# Helix and Pocket: A Minibinder Against the Ribonuclease VapC

## The starting design and its site

The target was a bacterial ribonuclease VapC, the toxin half of a toxin–antitoxin pair.

Target sequence: MTYLLDTSVVAELRKGSRANPHLRAWFAALAPDAIVLSVLTIGEVRRGIERVRRRDPAAAKALDRWLRRLLVDHGDRIVGIDRQVAEEWGRLNVPDPLPVIDGLLAATATVHGLVLATRNVGDVARSGAEVVNPFEA

The binder was a minibinder of 71 residues.

Starting design: MYKNLTKEEKEKPEFRFIIYTAYAEIENALENGGEITEEQYEILAAYAKFEPTEETRELLKKAKEYIEKNR

Predicted complex (target, then binder):
């Protein structure tokens, strides 16, 4: 089973040993190659870091270091938005559109045969993508 | 807690994410002040046994010295 982690999951995992215990237990059971990240999630994490930088440059610098190590270790398992994903996104947004990022993540998961791991199952519930909330046992 | 992890356990995503956080927090404390906890040090030490790069060894040494100075 291979999982696409959304920003809610990645942001919580950044807490390390202090992360939500249900999420940690779920994550600890995964094989080394069981996770995939979207370029969209990387972009959202970067956006969050830049918001922090406006208030607290030292904290942002620490977050930069954290993100750099994540990218070094997981660079070969970061997926982008190609034509296949874009077409799936178009299909799932009719008749009722999703928020753009959520729809693109759901489309990515569907195209690549991944389970979307998110705190916010309701946001993607009608997408047809397979979804899990690892914050709940 | 982290002293006796196998090579396989250290390669698992959960441990890798814990390392990213501990590494970043230790670097921040060395540059900007603050506490390095015993748990953070143990995580880095476990990683250094598995991935003994010059960078990691130097950071572990600096962290140990910092903790001893700030007791």

Most of its contacts came from helix 2. Phe17 sat at the centre, against the target's Leu13, Phe27, Ile35, Trp66, Leu70 and His74. On one side, Pro13 and Glu14 met the target's Phe27 and the loop that follows its helix; on the other, Ala24, Glu27, Asn28 and Glu31 ran along the target helix that carries Lys61, Ala62 and Arg65. Acidic binder residues faced basic target residues in several places, including Glu14 with Arg24, Arg16 with Asp73 in the reverse sense, and Glu25 with Arg18.

Every structure described here, and every gain, loss or absence of change, was computed, not measured. Each candidate was compared with the working design, meaning the best one so far.

## The Pro32 loop and the Arg65–Arg69 face

The first candidate carried p.Pro13Glu/Tyr23Asp. In the starting design, Pro13 rested on the target's Phe27, Ala31 and Pro32, while Tyr23 lay against Arg69. The predicted effect was strongly negative, and the working design stayed as it was. Neither new side chain could be placed with confidence. The glutamate probably suited its site poorly, since it brought a charge to a nonpolar patch, but the pair was not separated.

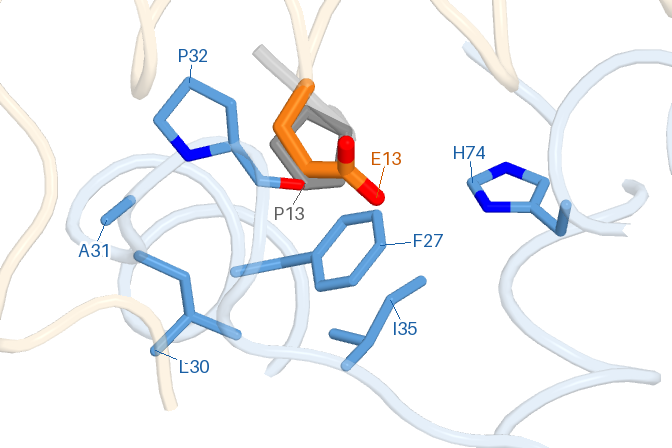
Close-up of p.Pro13Glu laid onto the earlier design's pose, with the old side chain in gray, the new one in orange and the target's Phe27, Leu30, Ala31, Pro32, Ile35 and His74 in blue. In every panel, a dashed line is a polar contact in that particular model; the text follows the consensus of the predictions, so the two can differ.

The next candidate was p.Tyr23Asp/Glu39Ser. Tyr23 touched the target's Arg69, and Glu39, on helix 3, hydrogen-bonded to Ser17. The predicted effect was neutral, so neither replacement was kept. Asp23 formed salt bridges with Arg65 and Arg69, as its negative charge would allow, while Ser39 made no steady contact. Binder Glu55 gained a salt bridge with Arg65, but Glu31 lost its own to that residue. These gains and losses may have offset one another.

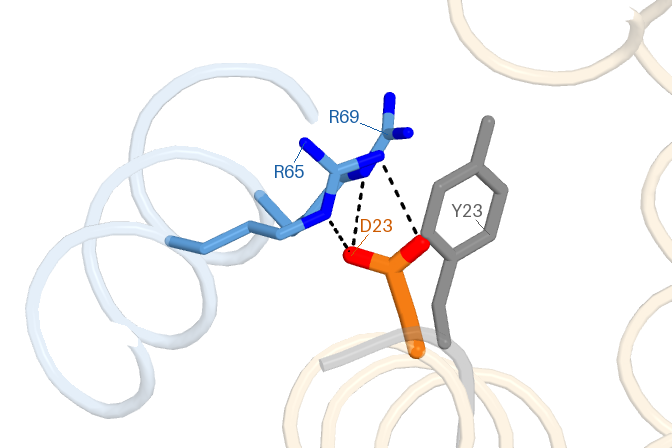
Close-up of p.Tyr23Asp beside the target's Arg65 and Arg69.

In p.Glu27Tyr, the replaced glutamate had both packed against the target's Arg65 and paired with its charge. This candidate, too, was predicted to be neutral, and the working design was unchanged. Tyr27 still packed on Arg65 but gave up the salt bridge. Elsewhere, binder Tyr47 gained a hydrogen bond to Arg69. An aromatic ring can lie well against an arginine, which may be why losing the charge cost so little.

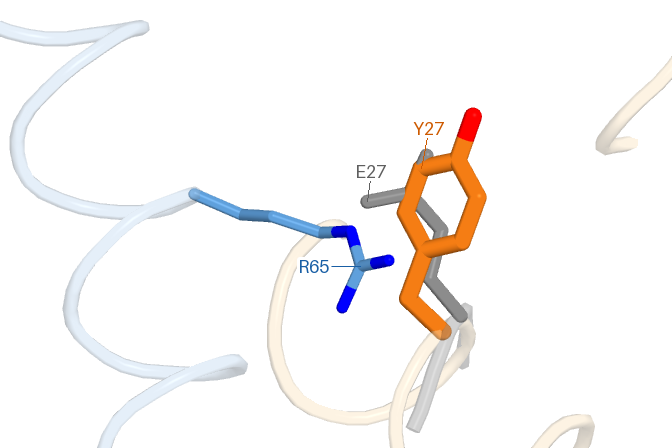
Close-up of p.Glu27Tyr beside the target's Arg65.

## The Arg14–Gly16 turn

Then came p.Pro13Met/Thr21Phe. Pro13 had the loop contacts already described; Thr21 used its side chain to hydrogen-bond to the backbone of the target's Arg14 and packed on Gly16. The predicted effect was strongly negative, and neither replacement was carried forward. The model gave no reliable position for either residue. Phenylalanine is much larger than threonine and cannot make its hydrogen bond, a likely handicap, though Met13 may have contributed.

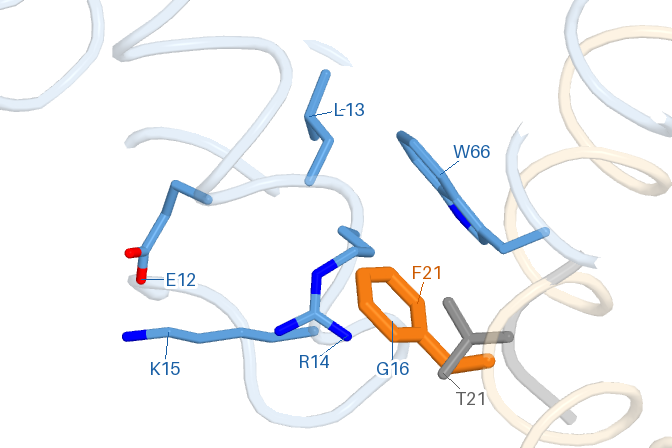
Close-up of p.Thr21Phe laid onto the earlier design's pose, with the target's Glu12, Leu13, Arg14, Lys15, Gly16 and Trp66.

A candidate with p.Thr21Val/Asn32Leu revisited the same turn. Thr21 had its contacts with Arg14 and Gly16, and Asn32 only grazed the target's Ala58. Again the model predicted a strongly negative effect, and the working design stood. No trustworthy interface emerged. Valine is close to threonine in size but has no hydroxyl, so the lost hydrogen bond is a plausible cause; the part played by Leu32 is unknown.

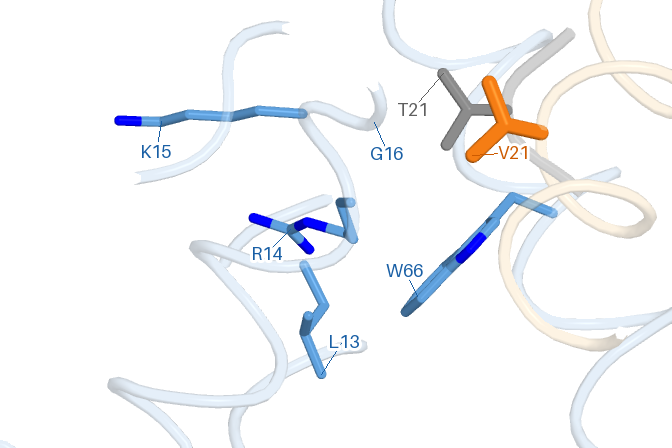
Close-up of p.Thr21Val near the target's Leu13, Arg14, Lys15, Gly16 and Trp66.

With p.Tyr20Ile/Thr21Tyr, two neighbours changed together. Tyr20 packed on the target's Trp66, Arg69, Leu70, Asp73 and His74 and hydrogen-bonded to Asp73 and His74, while Thr21 held the turn. The predicted effect was strongly negative, and both replacements were dropped. The new contacts could not be read with confidence. Isoleucine has neither the ring nor the hydroxyl of Tyr20, and Tyr21 is far bulkier than threonine; either change could have done the damage.

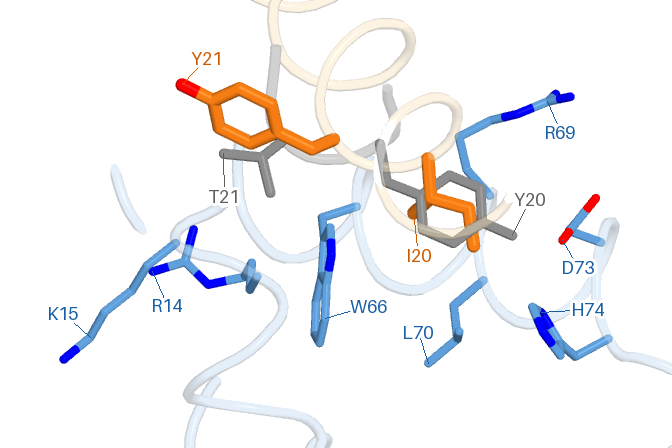
Close-up of p.Tyr20Ile/Thr21Tyr near the target's Arg14, Lys15, Trp66, Arg69, Leu70, Asp73 and His74.

## The Phe27–Leu70 pocket and its edges

The candidate p.Phe17Tyr/Glu39Val reached the centre of the interface. Phe17 filled the mostly nonpolar pocket described at the start, and Glu39 hydrogen-bonded to the target's Ser17. A strongly negative effect was predicted, leaving the working design in place. Neither residue could be assigned dependable contacts. Tyrosine adds a polar hydroxyl to the phenylalanine ring, which may not suit such a pocket, but Val39 also removed an acid.

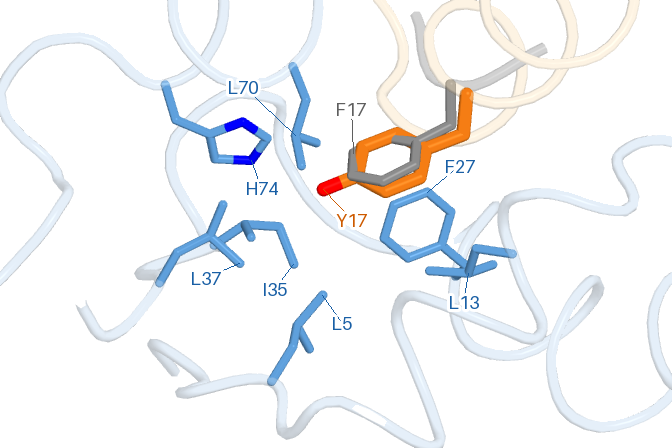
Close-up of p.Phe17Tyr near the target's Leu5, Leu13, Phe27, Ile35, Leu37, Leu70 and His74.

In p.Glu11Tyr/Tyr23Leu, Glu11, on helix 1, had only brushed the target's Pro32, and Tyr23 packed on Arg69. The predicted effect was positive, and both replacements entered the working design. Yet the contacts hardly changed: Tyr11 still only brushed Pro32, and Leu23 still packed on Arg69. They do not explain the gain, nor do they show which replacement produced it.

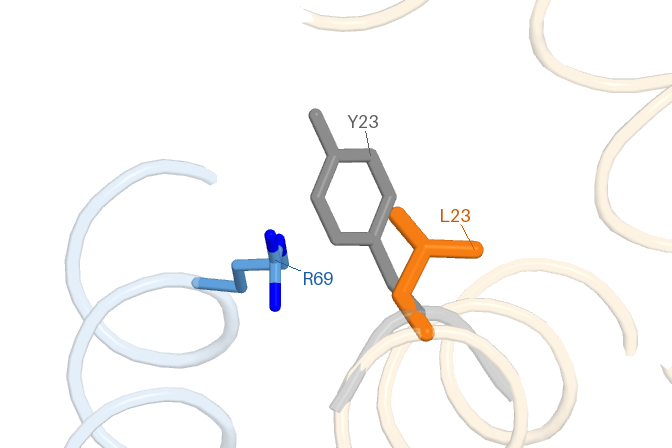
Close-up of p.Tyr23Leu beside the target's Arg69.

The next candidate, p.Glu14Lys, altered a residue that formed a salt bridge with the target's Arg24 and packed on Phe27 and Ala28. The predicted effect was negative, so Glu14 was retained. The binder shifted on the target. Lys14 now packed on Phe27, Ala28, Leu30 and Pro32 and hydrogen-bonded to the backbone of Ala28 and Leu30, but the salt bridge was gone. Placing a positive charge where a negative one had faced an arginine probably outweighed the new contacts.

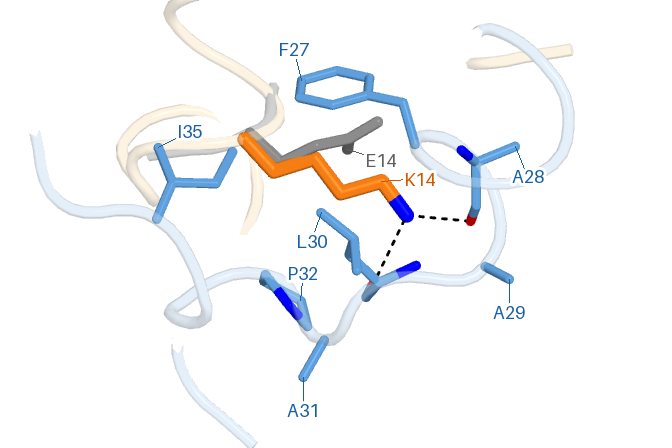
Close-up of p.Glu14Lys, with the old binder laid onto the new pose and the target's Phe27, Ala28, Ala29, Leu30, Ala31, Pro32 and Ile35 shown.

Phe17 was then changed alone, as p.Phe17Leu. In the working design it packed on the target's Leu13, Phe27, Trp66, Leu70 and His74. The predicted effect was strongly negative, and Phe17 stayed. The model lost confidence in how the binder sat. Leucine is nonpolar but smaller and has no aromatic ring, so it probably filled the pocket less well.

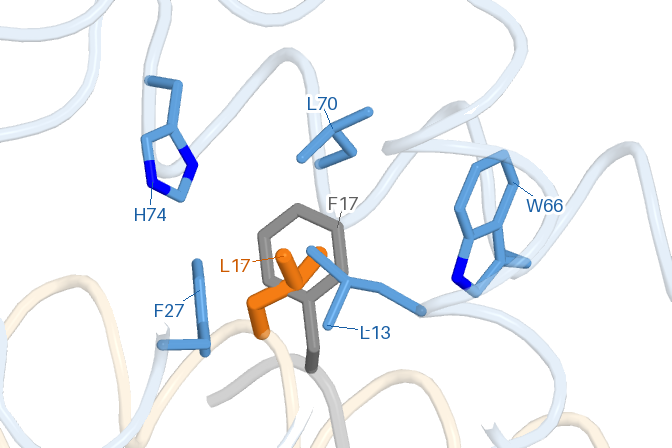
Close-up of p.Phe17Leu near the target's Leu13, Phe27, Trp66, Leu70 and His74.

## From Ala62 across to Ser17

The replacement p.Asn28Gln concerned a residue that packed on the target's Ala62. Its predicted effect was neutral, and asparagine was kept. Gln28 packed on the same alanine. The two side chains share an amide and differ modestly in length, which fits the lack of change.

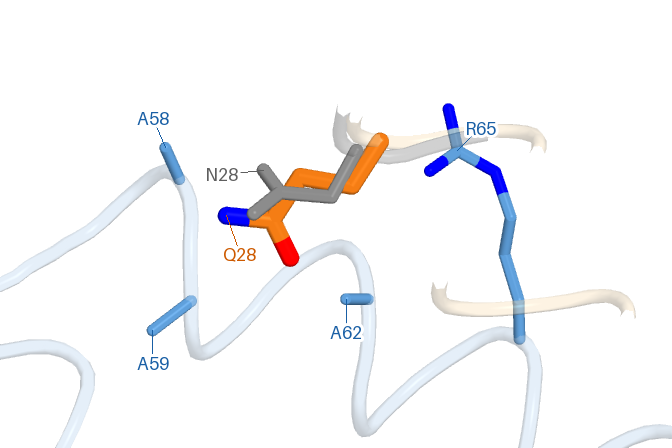
Close-up of p.Asn28Gln near the target's Ala58, Ala59, Ala62 and Arg65.

Next was p.Phe17Met/Glu39Pro, which changed the pocket residue together with the partner of the target's Ser17. The outcome was a strongly negative predicted effect, and neither replacement was adopted. No contacts could be assigned reliably. Methionine is flexible and nonpolar but not aromatic, a probable weakness in this pocket; the share owed to Pro39 cannot be told.

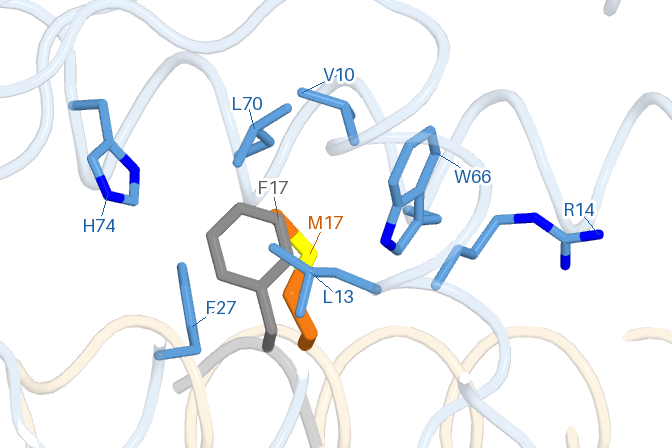
Close-up of p.Phe17Met near the target's Val10, Leu13, Arg14, Phe27, Trp66, Leu70 and His74.

Glu39 was tested by itself in p.Glu39Ser, starting from its hydrogen bond to the target's Ser17. The predicted effect was negative, and the glutamate remained. Ser39 held no steady contact, and the model also lost Ile18's packing on Gly16 and Glu31's salt bridge with Lys61. Serine is polar but shorter and uncharged, so it may simply have failed to replace what glutamate offered.

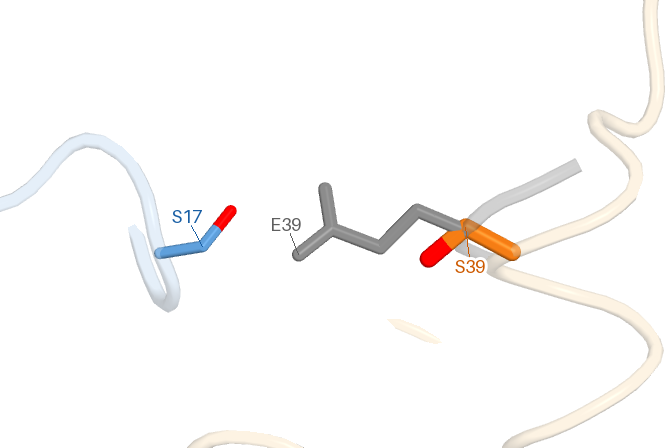
Close-up of p.Glu39Ser beside the target's Ser17.

## Gly16, Arg24 and the Pro32 loop

In p.Ile18Leu, the isoleucine had packed on the target's Gly16. The predicted effect was strongly positive, and Leu18 joined Tyr11 and Leu23 in the working design. Leu18 packed on the same glycine. Tyr11 now packed properly on Pro32, while Phe17 lost its contact with Trp66. Isoleucine and leucine are equally nonpolar and alike in size, so these modest shifts do not account for so large a gain.

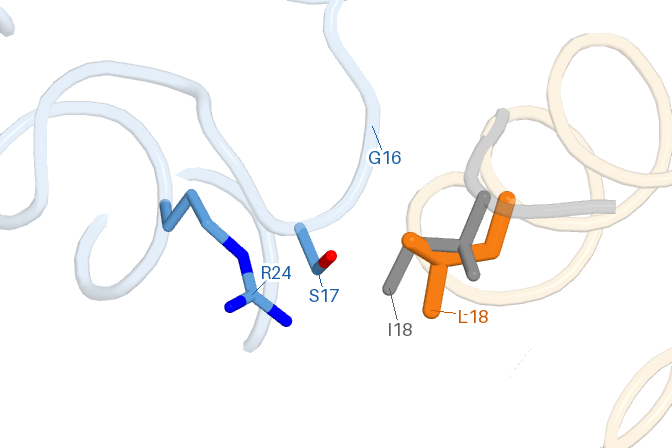
Close-up of p.Ile18Leu near the target's Gly16, Ser17 and Arg24.

The replacement p.Glu14Lys was repeated in this new setting, where Glu14 again paired with the target's Arg24 and packed on Phe27 and Ala28. This time the predicted effect was strongly negative, and the glutamate stayed. The binder shifted once more, and Lys14 made the same new contacts with the loop backbone, while Tyr11 lost its packing on Pro32. Like charges at Lys14 and Arg24 remain the likeliest cause.

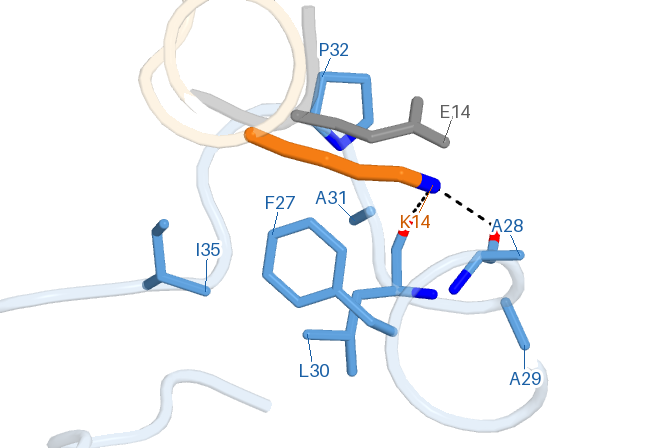
Close-up of p.Glu14Lys in the later working design, with the old binder laid onto the new pose and the target's Phe27, Ala28, Ala29, Leu30, Ala31, Pro32 and Ile35 shown.

The candidate p.Lys12Met/Glu39Leu paired two edges of the site. Lys12 hydrogen-bonded to the backbone of the target's Ala28 and packed on Pro32; Glu39 bonded to Ser17. The predicted effect was negative, and both original residues were kept. Met12 still packed on Pro32, but without the hydrogen bond, and Leu39 scarcely met Ser17. Both new side chains lack the polar groups they replaced, a probable reason for the loss.

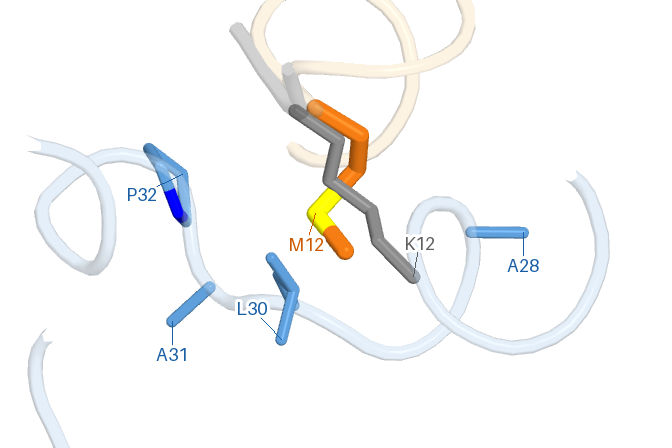
Close-up of p.Lys12Met near the target's Ala28, Leu30, Ala31 and Pro32.

The best design overall therefore carried p.Glu11Tyr/Ile18Leu/Tyr23Leu, and its predicted effect relative to the starting design was strongly positive.

Final design: MYKNLTKEEKYKPEFRFLIYTALAEIENALENGGEITEEQYEILAAYAKFEPTEETRELLKKAKEYIEKNR

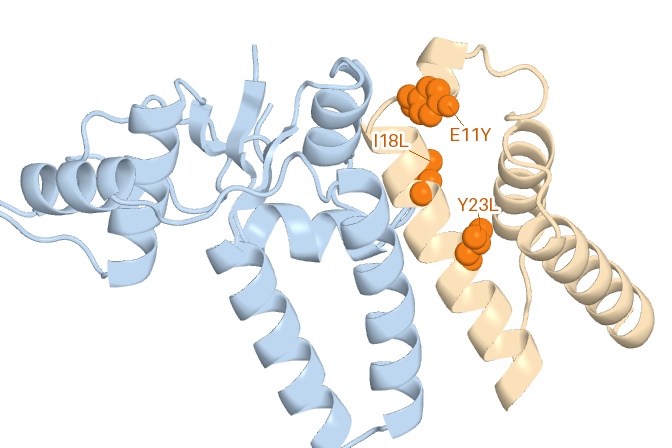
The whole final complex, with the target in pale blue, the binder in pale orange and the side chains that differ from the start as orange spheres.

## What this target wants from a binder

The predictions favor a nonpolar aromatic residue at binder position 17, facing the target's Leu13, Phe27, Leu70 and His74. Leucine alone was strongly unfavorable there, and tyrosine and methionine fared as badly in pairs.

Position 14 calls for a negative charge opposite Arg24; lysine was unfavorable in both settings. Position 39 appears to want glutamate near Ser17. Serine alone was unfavorable, although it was tolerated earlier beside Asp23, and the other replacements there came with partners.

Position 21 seems to need a small side chain with a hydroxyl, and position 13 a proline against the loop, but these lessons rest on paired changes. So does the case for Tyr20 near Asp73 and His74, and for Lys12 near Ala28.

Leucine at position 18 is strongly favored over isoleucine, for reasons the contacts do not reveal. Tyr11 and Leu23 are favored as a pair. Positions 27 and 28 look more forgiving: tyrosine and glutamine, respectively, were predicted to be neutral.

What the predictions advise against, above all, is trimming or adding polarity to the central aromatic residue, and placing a positive charge opposite Arg24.